# Editing an antibody Fv against a Pseudomonas Cro/Cl family transcriptional regulator

Target sequence: MSNRGAHGIGTSVSLAEFAERRQIAAADQLGITQQALNTALKLKRQIQVLEMPDGSVTAIETKVFPAPNRRARQ

Starting Fv, with heavy (HC) and light (LC) chains each numbered sequentially: VH: EVQLVESGGGLVQPGGSLRLSCAASGFTSDNRPRHWVRQAPGKGLEWVASIYTKNGDTYYADSVKGRFTISADTSKNTAYLQMNSLRAEDTAVYYCARGAGPSPWSTDTSLDYWGQGTLVTVSS VL: DIQMTQSPSSLSASVGDRVTITCRASQDIYNYLAWYQQKPGKAPKLLIYSAKYLESGVPSRFSGSRSGTDFTLTISSLQPEDFATYYCQQHNRYTQRITFGQGTKVEIK

Here is the predicted structure of the unmutated complex.
Amino acid sequence: MSNRGAHGIGTSVSLAEFAERRQIAAADQLGITQQALNTALKLKRQIQVLEMPDGSVTAIETKVFPAPNRRARQ
Amino acid sequence: EVQLVESGGGLVQPGGSLRLSCAASGFTSDNRPRHWVRQAPGKGLEWVASIYTKNGDTYYADSVKGRFTISADTSKNTAYLQMNSLRAEDTAVYYCARGAGPSPWSTDTSLDYWGQGTLVTVSS
Amino acid sequence: DIQMTQSPSSLSASVGDRVTITCRASQDIYNYLAWYQQKPGKAPKLLIYSAKYLESGVPSRFSGSRSGTDFTLTISSLQPEDFATYYCQQHNRYTQRITFGQGTKVEIK
């Protein structure tokens, strides 16, 4: 949902796209371990990374609520 | 595997036009930016233009602004460089390169894949 | 544009030598610097991205570092295949323009 011509506004990318072939740098920038990053990627967590013009990053995770549970006790 | 192949180079007279193409495979065209970088014979590397296909933003070196237009066709995974009003100093091998990050604000702004180049010669 | 002053413009070295190449940016470019190797008749090849990270498949004898606006490429023990021209490349975070250093030719002594 980027606005063409709105310069200075960051863009969002998926965690997988952000970390593609760049896992060491991606983990460092997100302030997490490479293992934590690898686990998030393996689990296909729904994470979007916002990259800002000054090089900083933030991330937002979207989760299904309530969590999908194949068997809930009744 | 990412592969980039440039085409469209050749001999042209001053004031002429050429259109270069950069065909890519191994990633989606709306994911990673394309850059044109040229190298005059015996000289260093000079950035020419960039397109960020995700948002459509384009950027140009001052030496080519107003004469060159970069564009992309995401359905063909192909970027183009339209070169008008060519001058002798535009003579160079033109490389297409992929940006490693998908946006101009990506923390990795390196050019991770390069084609083998296409020669443009501007001469009478 | 941001100017990249690369030094030296050339050097002669022997196999096994430690080689250091420097780029200085005319203003702060954060970590938006990459290093490339180019052999005659070939396209450039990425070595180091984001100032200090080694590209996949690049030998560990290559390393990059940053101190303020000074960036260094180091080859810890020069090998025969390392005789090439090296370029730094910056990305201007405000204009999105790209500049390369002038290049450093590394030759056999």

Every structure and every effect on binding described here comes from computation, not experiment.

## Variant 1

Q: Could you say whether HC R32N, G56Y and S106K together favour binding?

A: No, they are predicted to be unfavourable. In the starting design, HC R32 forms a salt bridge with target E20, HC G56 has no stable contact and HC S106 grazes target E51. The variant cannot be placed reliably. Losing the salt bridge may matter, but no edit is isolated here.

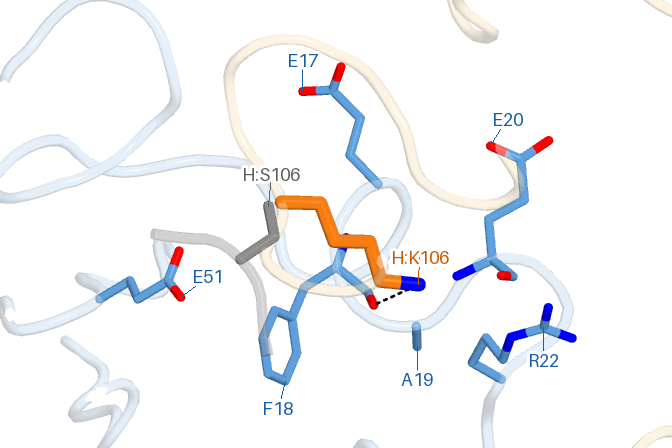
HC S106K is shown near target E17, F18 and E51, with the old side chain gray, the new one orange and target residues blue. Only one of the repeated predictions is pictured each time, with dashes for its possible hydrogen bonds; only those that persist from model to model count as bonds in the text.

## Variant 2

Q: How should HC G56V, S106M and S110V rank against the current lead?

A: Below it in predicted binding. The two CDR-H3 serines, which skim target E51 and R22, become hydrophobic beside charged residues. That may be a poor match, but the resulting pose is too uncertain to tell.

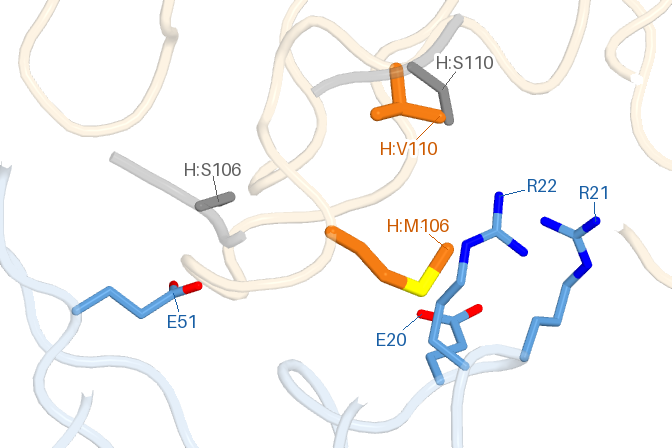
HC S106M and S110V, laid onto the earlier pose, appear near target R22 and E51.

## Variant 3

Q: What's the verdict on HC S106R?

A: Neutral, with predicted binding about unchanged. Like serine, the arginine only brushes target E51, forming no salt bridge. LC Y32 gains packing on target G55, to no clear benefit.

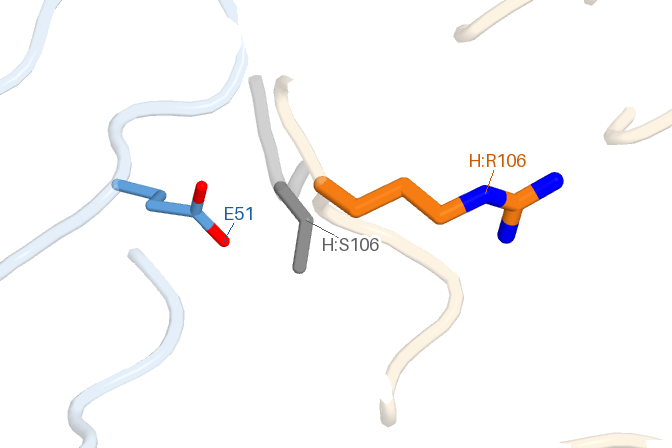
HC S106R is shown with target E51.

## Variant 4

Q: Is binding preserved with LC Y53D?

A: No, it is predicted to fall. This CDR-L2 tyrosine rests on target A25 and hydrogen-bonds to target D28. With aspartate, no dependable pose emerges, plausibly because the ring is gone and two negative charges would meet.

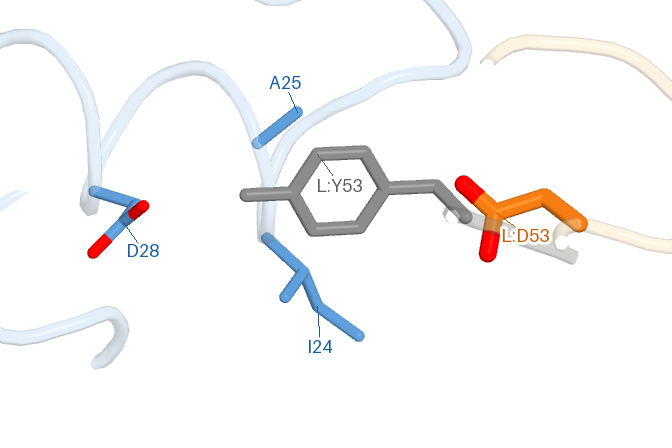
LC Y53D is shown with target I24, A25 and D28.

## Variant 5

Q: Is HC S106K, on its own, a favourable edit?

A: It is predicted to be neutral. Where serine hardly reaches target E51, lysine adds a salt bridge, packing and a backbone hydrogen bond, and also bonds to the backbone of target F18. The contacts do not explain why this brings no gain.

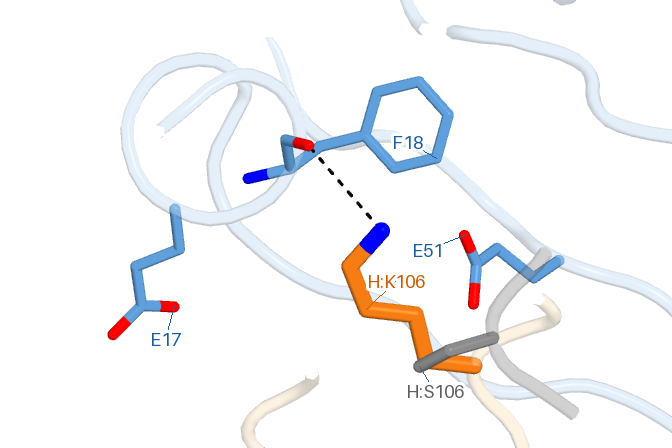
HC S106K is shown with target E17, F18 and E51.

## Variant 6

Q: Where does HC D30S rank against the current lead?

A: Level with it in predicted binding. Neither residue at this CDR-H1 position keeps a contact with the target. Elsewhere, LC R93 loses its hydrogen bond to the backbone of target P53, without evident cost.

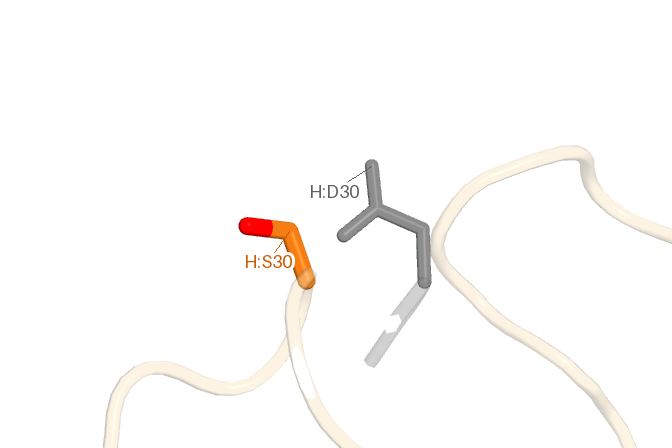
HC D30S is shown, with no target residue close enough to draw.

## Variant 7

Q: What's the verdict on HC T107P?

A: Neutral, with little change in computed binding. This CDR-H3 threonine hydrogen-bonds to target Q29 and, through backbone, to E51. Proline instead packs against target F18, Q29, E51 and V57, while HC S103 and S106 gain bonds to E51. Gains and losses seem to cancel.

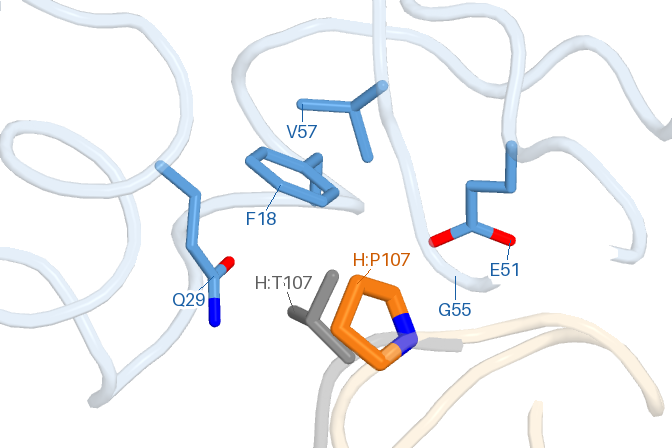
HC T107P is shown with target F18, Q29, E51 and V57.

## Variant 8

Q: Is binding preserved with HC P102D?

A: No, the prediction is weaker binding. The CDR-H3 proline lies against target E17, and the variant has no trustworthy placement. Aspartate may repel that glutamate, and removing proline may loosen the loop.

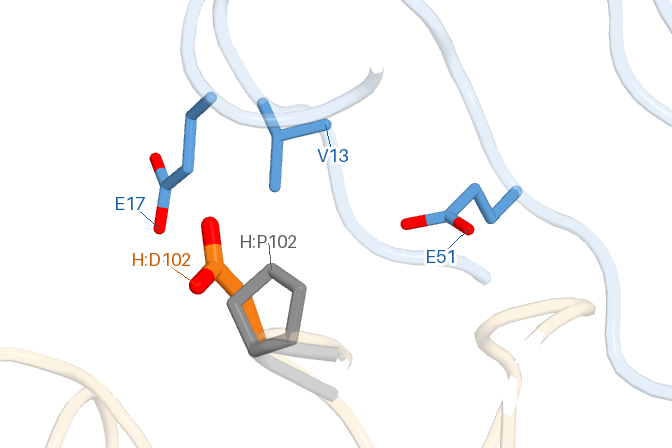
HC P102D, laid onto the earlier pose, appears with target V13, E17 and E51.

## Variant 9

Q: Could you say whether HC T107Q favours binding?

A: Yes, it is predicted to be favourable. Glutamine trades threonine's hydrogen bonds for one to the backbone of target G55, and packs on target Q29. Its longer reach probably helps. HC S103 and S106 gain bonds to target E51 and HC W105 meets target G10, though LC R93 loses packing on target P53. This variant becomes the current lead.

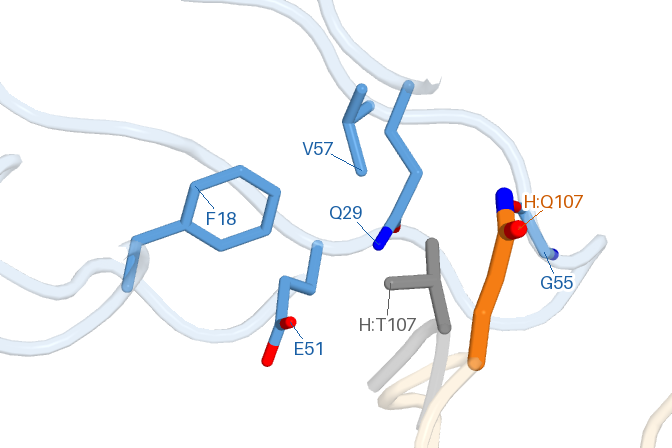
HC T107Q is shown with target Q29, E51 and G55.

## Variant 10

Q: How should HC N31R and Y113S with LC Y53F rank against the current lead?

A: Below it in predicted binding. In the lead, HC N31 and Y113 only skim target E17 and R21, while LC Y53 packs on target I24 and A25 and bonds to D28. Phenylalanine lacks the hydroxyl for that bond, but three edits and an unresolved pose leave the cause open.

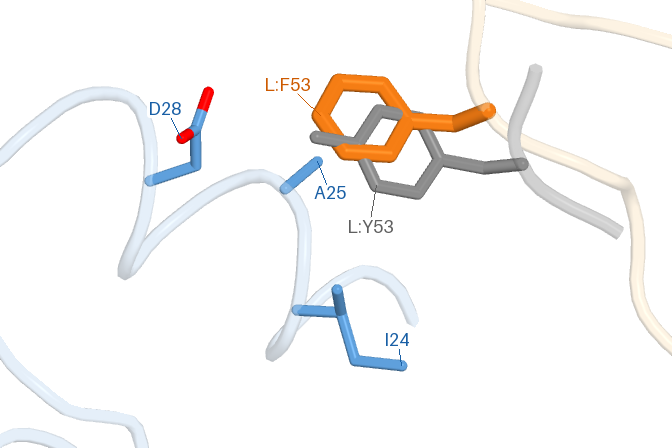
LC Y53F is shown with target I24, A25 and D28.

## Variant 11

Q: What's the verdict on HC W105Q and S106R with LC Y49F?

A: Favourable: predicted binding improves, and all three edits join the current lead. The pose shifts. HC R106 replaces serine's hydrogen bond to target E51 with salt bridges to both E17 and E51, and packs on target V13. HC Q105 keeps only T11 of tryptophan's contacts with target G10, T11, M52 and P53. In the framework, LC F49 covers target A25 as well as R22, and HC Q107 gains backbone bonds with target E51 and M52.

Arginine alone was neutral in variant 3, so its surroundings probably matter, and no single edit earns the credit.

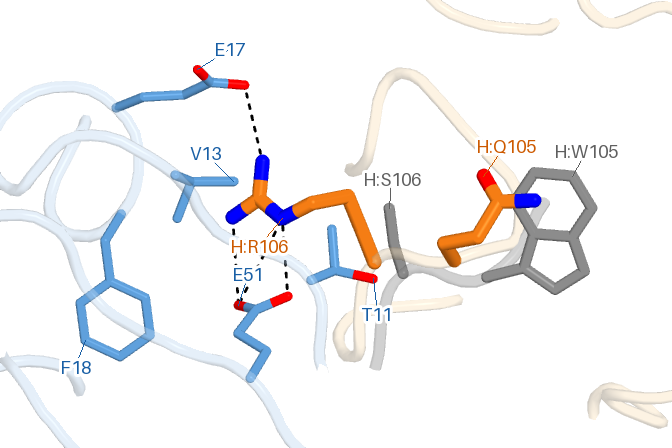
HC W105Q and S106R appear with target T11, V13, E17 and E51, the old binder laid onto the new pose.

## Variant 12

Q: Is binding preserved with HC Q105F plus LC Y30G and F49Y?

A: No, it is predicted to drop sharply. HC F105 spreads over target G10, T11 and E51 to P53, but LC G30 gives up tyrosine's packing on target D54, and LC Y49 loses target A25. The pose moves and HC R106 loses both salt bridges, which may outweigh the added packing.

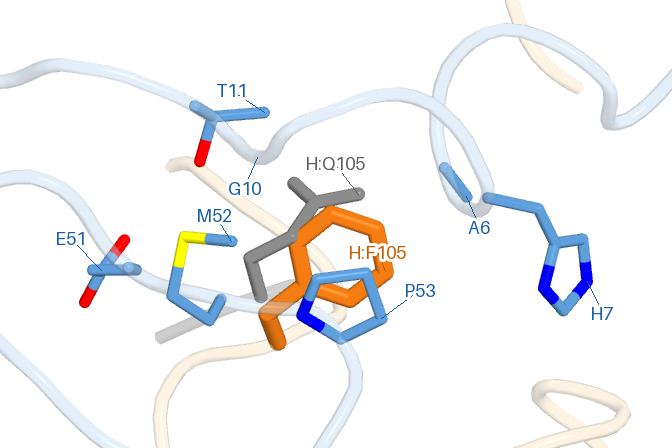
HC Q105F appears with target G10, T11, M52 and P53, the old binder laid onto the new pose.

## Variant 13

Q: Is HC Q107P a favourable edit?

A: No, it is predicted to be strongly unfavourable. Glutamine makes hydrogen bonds involving the backbone at target E51, M52 and S56, whereas proline, with no hydrogen to donate, only packs on E51 and V57. The pose shifts, and HC R106 loses its bridge to target E17. Proline was tolerated in variant 7, so the cost probably reflects the network built since.

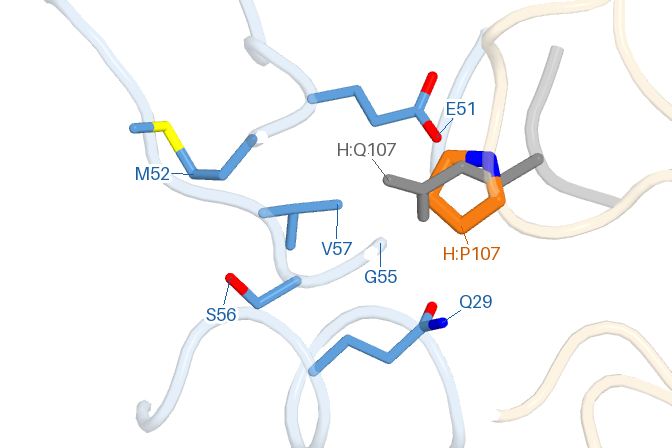
HC Q107P is shown with target E51, M52, S56 and V57.

## Variant 14

Q: Where does LC N31Y rank against the current lead?

A: Far below it in predicted binding. The CDR-L1 asparagine grazes target G55, and tyrosine finds no lasting contact. HC Q107 swaps its bond to the backbone of target M52 for one to Q29. These small changes hardly explain so large a loss.

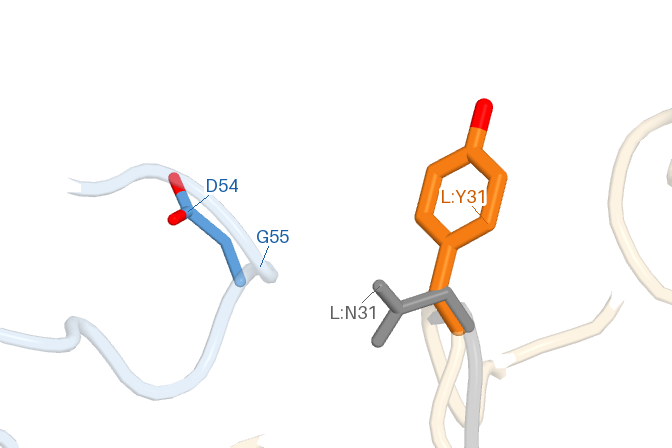
LC N31Y is shown with target D54 and G55.

## Variant 15

Q: What's the verdict on LC Y30G alone?

A: Unfavourable, with much weaker predicted binding. Tyrosine leans on target D54, and glycine leaves nothing there. As the pose shifts, HC Q105 leaves target T11, and HC R106 loses target V13 and E17. The ring seems to brace the wider interface, and its removal could account for variant 12.

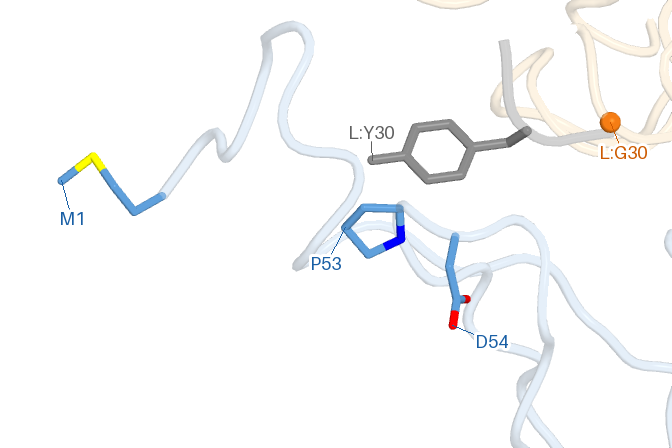
LC Y30G is shown with target P53 and D54.

## Variant 16

Q: Is binding preserved with LC R93K?

A: No, it is predicted to weaken. This CDR-L3 arginine packs on target P53, which lysine scarcely reaches. The charge is unchanged, so arginine's broad, flat tip may be what counts.

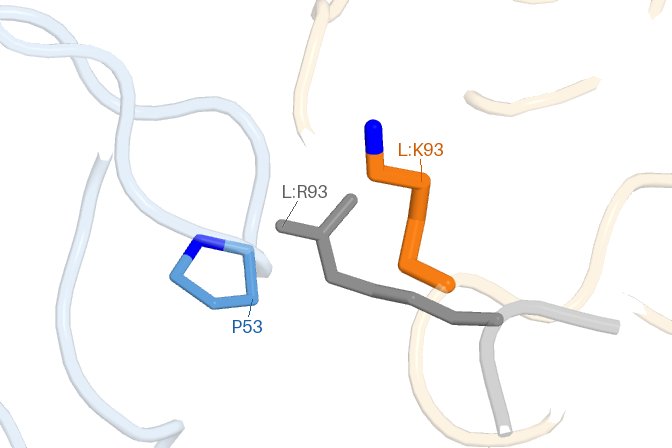
LC R93K is shown with target P53.

## Variant 17

Q: Could you say whether HC R106L, Q107F and D108S together favour binding?

A: No, they are predicted to be very unfavourable. In a shifted pose, HC L106 packs on target T11 to V13 and E51, and HC F107 on V13 and F18. Gone are the salt bridges from HC R106 to target E17 and E51 and from HC D108 to target R22, along with glutamine's hydrogen bonds. Hydrophobic contact seems a poor substitute, though the edits cannot be separated.

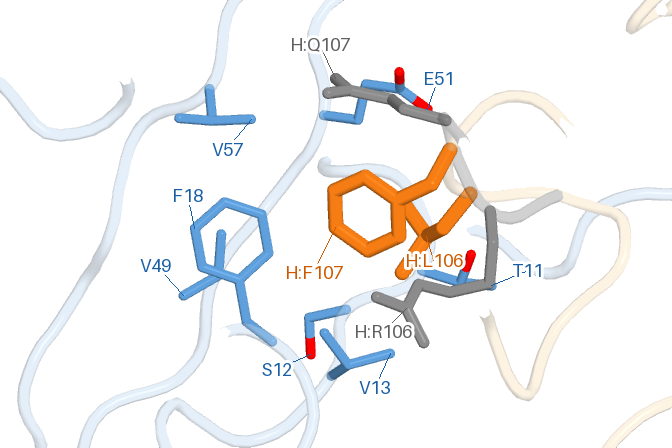
HC R106L and Q107F are shown with target T11, V13, F18 and E51.

## Variant 18

Q: How should HC A100Y rank against the current lead?

A: Above it in predicted binding, so it becomes the current lead. This CDR-H3 alanine only brushes target R22. Tyrosine packs against target E20 and R22 and hydrogen-bonds to the E20 backbone, apparently filling unused space with a ring and a polar tip.

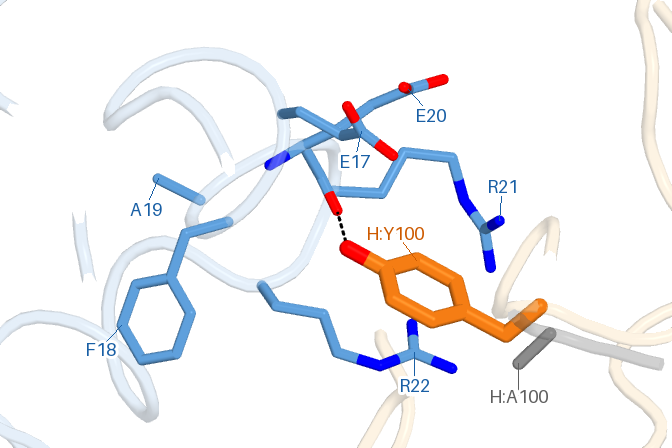
HC A100Y is shown with target E20 and R22.

## What this target wants

The best design carries HC A100Y, W105Q, S106R and T107Q with LC Y49F. Its predicted binding is far better than the start's, and its modelled interface is moderately confident.

Final sequence: VH: EVQLVESGGGLVQPGGSLRLSCAASGFTSDNRPRHWVRQAPGKGLEWVASIYTKNGDTYYADSVKGRFTISADTSKNTAYLQMNSLRAEDTAVYYCARGYGPSPQRQDTSLDYWGQGTLVTVSS VL: DIQMTQSPSSLSASVGDRVTITCRASQDIYNYLAWYQQKPGKAPKLLIFSAKYLESGVPSRFSGSRSGTDFTLTISSLQPEDFATYYCQQHNRYTQRITFGQGTKVEIK

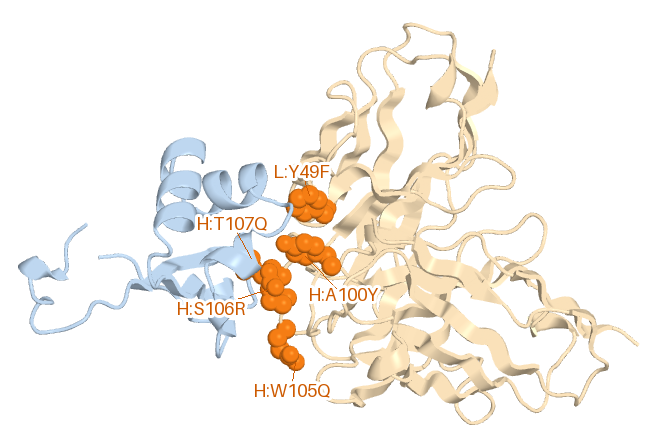
The final complex shows the target in pale blue, the binder in pale orange and side chains that differ from the start as orange spheres.

The predictions favour a largely polar CDR-H3: tyrosine at HC 100 against target E20 and R22, glutamine at HC 107 bonding to the target backbone from M52 to S56, and, in combination with HC Q105, arginine at HC 106 between target E17 and E51. Complementary charges accompany these, with HC R32 facing target E20, and HC D108, HC D112 and LC E55 facing the target's R21 and R22 pair, though none of these four was tested alone.

On the light chain, the models favour aromatic rings: LC Y30 on target D54, LC F49 on R22 and A25, and LC Y53 on A25 and D28. They also prefer LC N31 to tyrosine and LC R93 to lysine.

The predictions argue against acidic residues beside target E17 or D28, stripping the ring from LC 30, and trading the polar network at HC 106 to 108 for proline or hydrophobic bulk.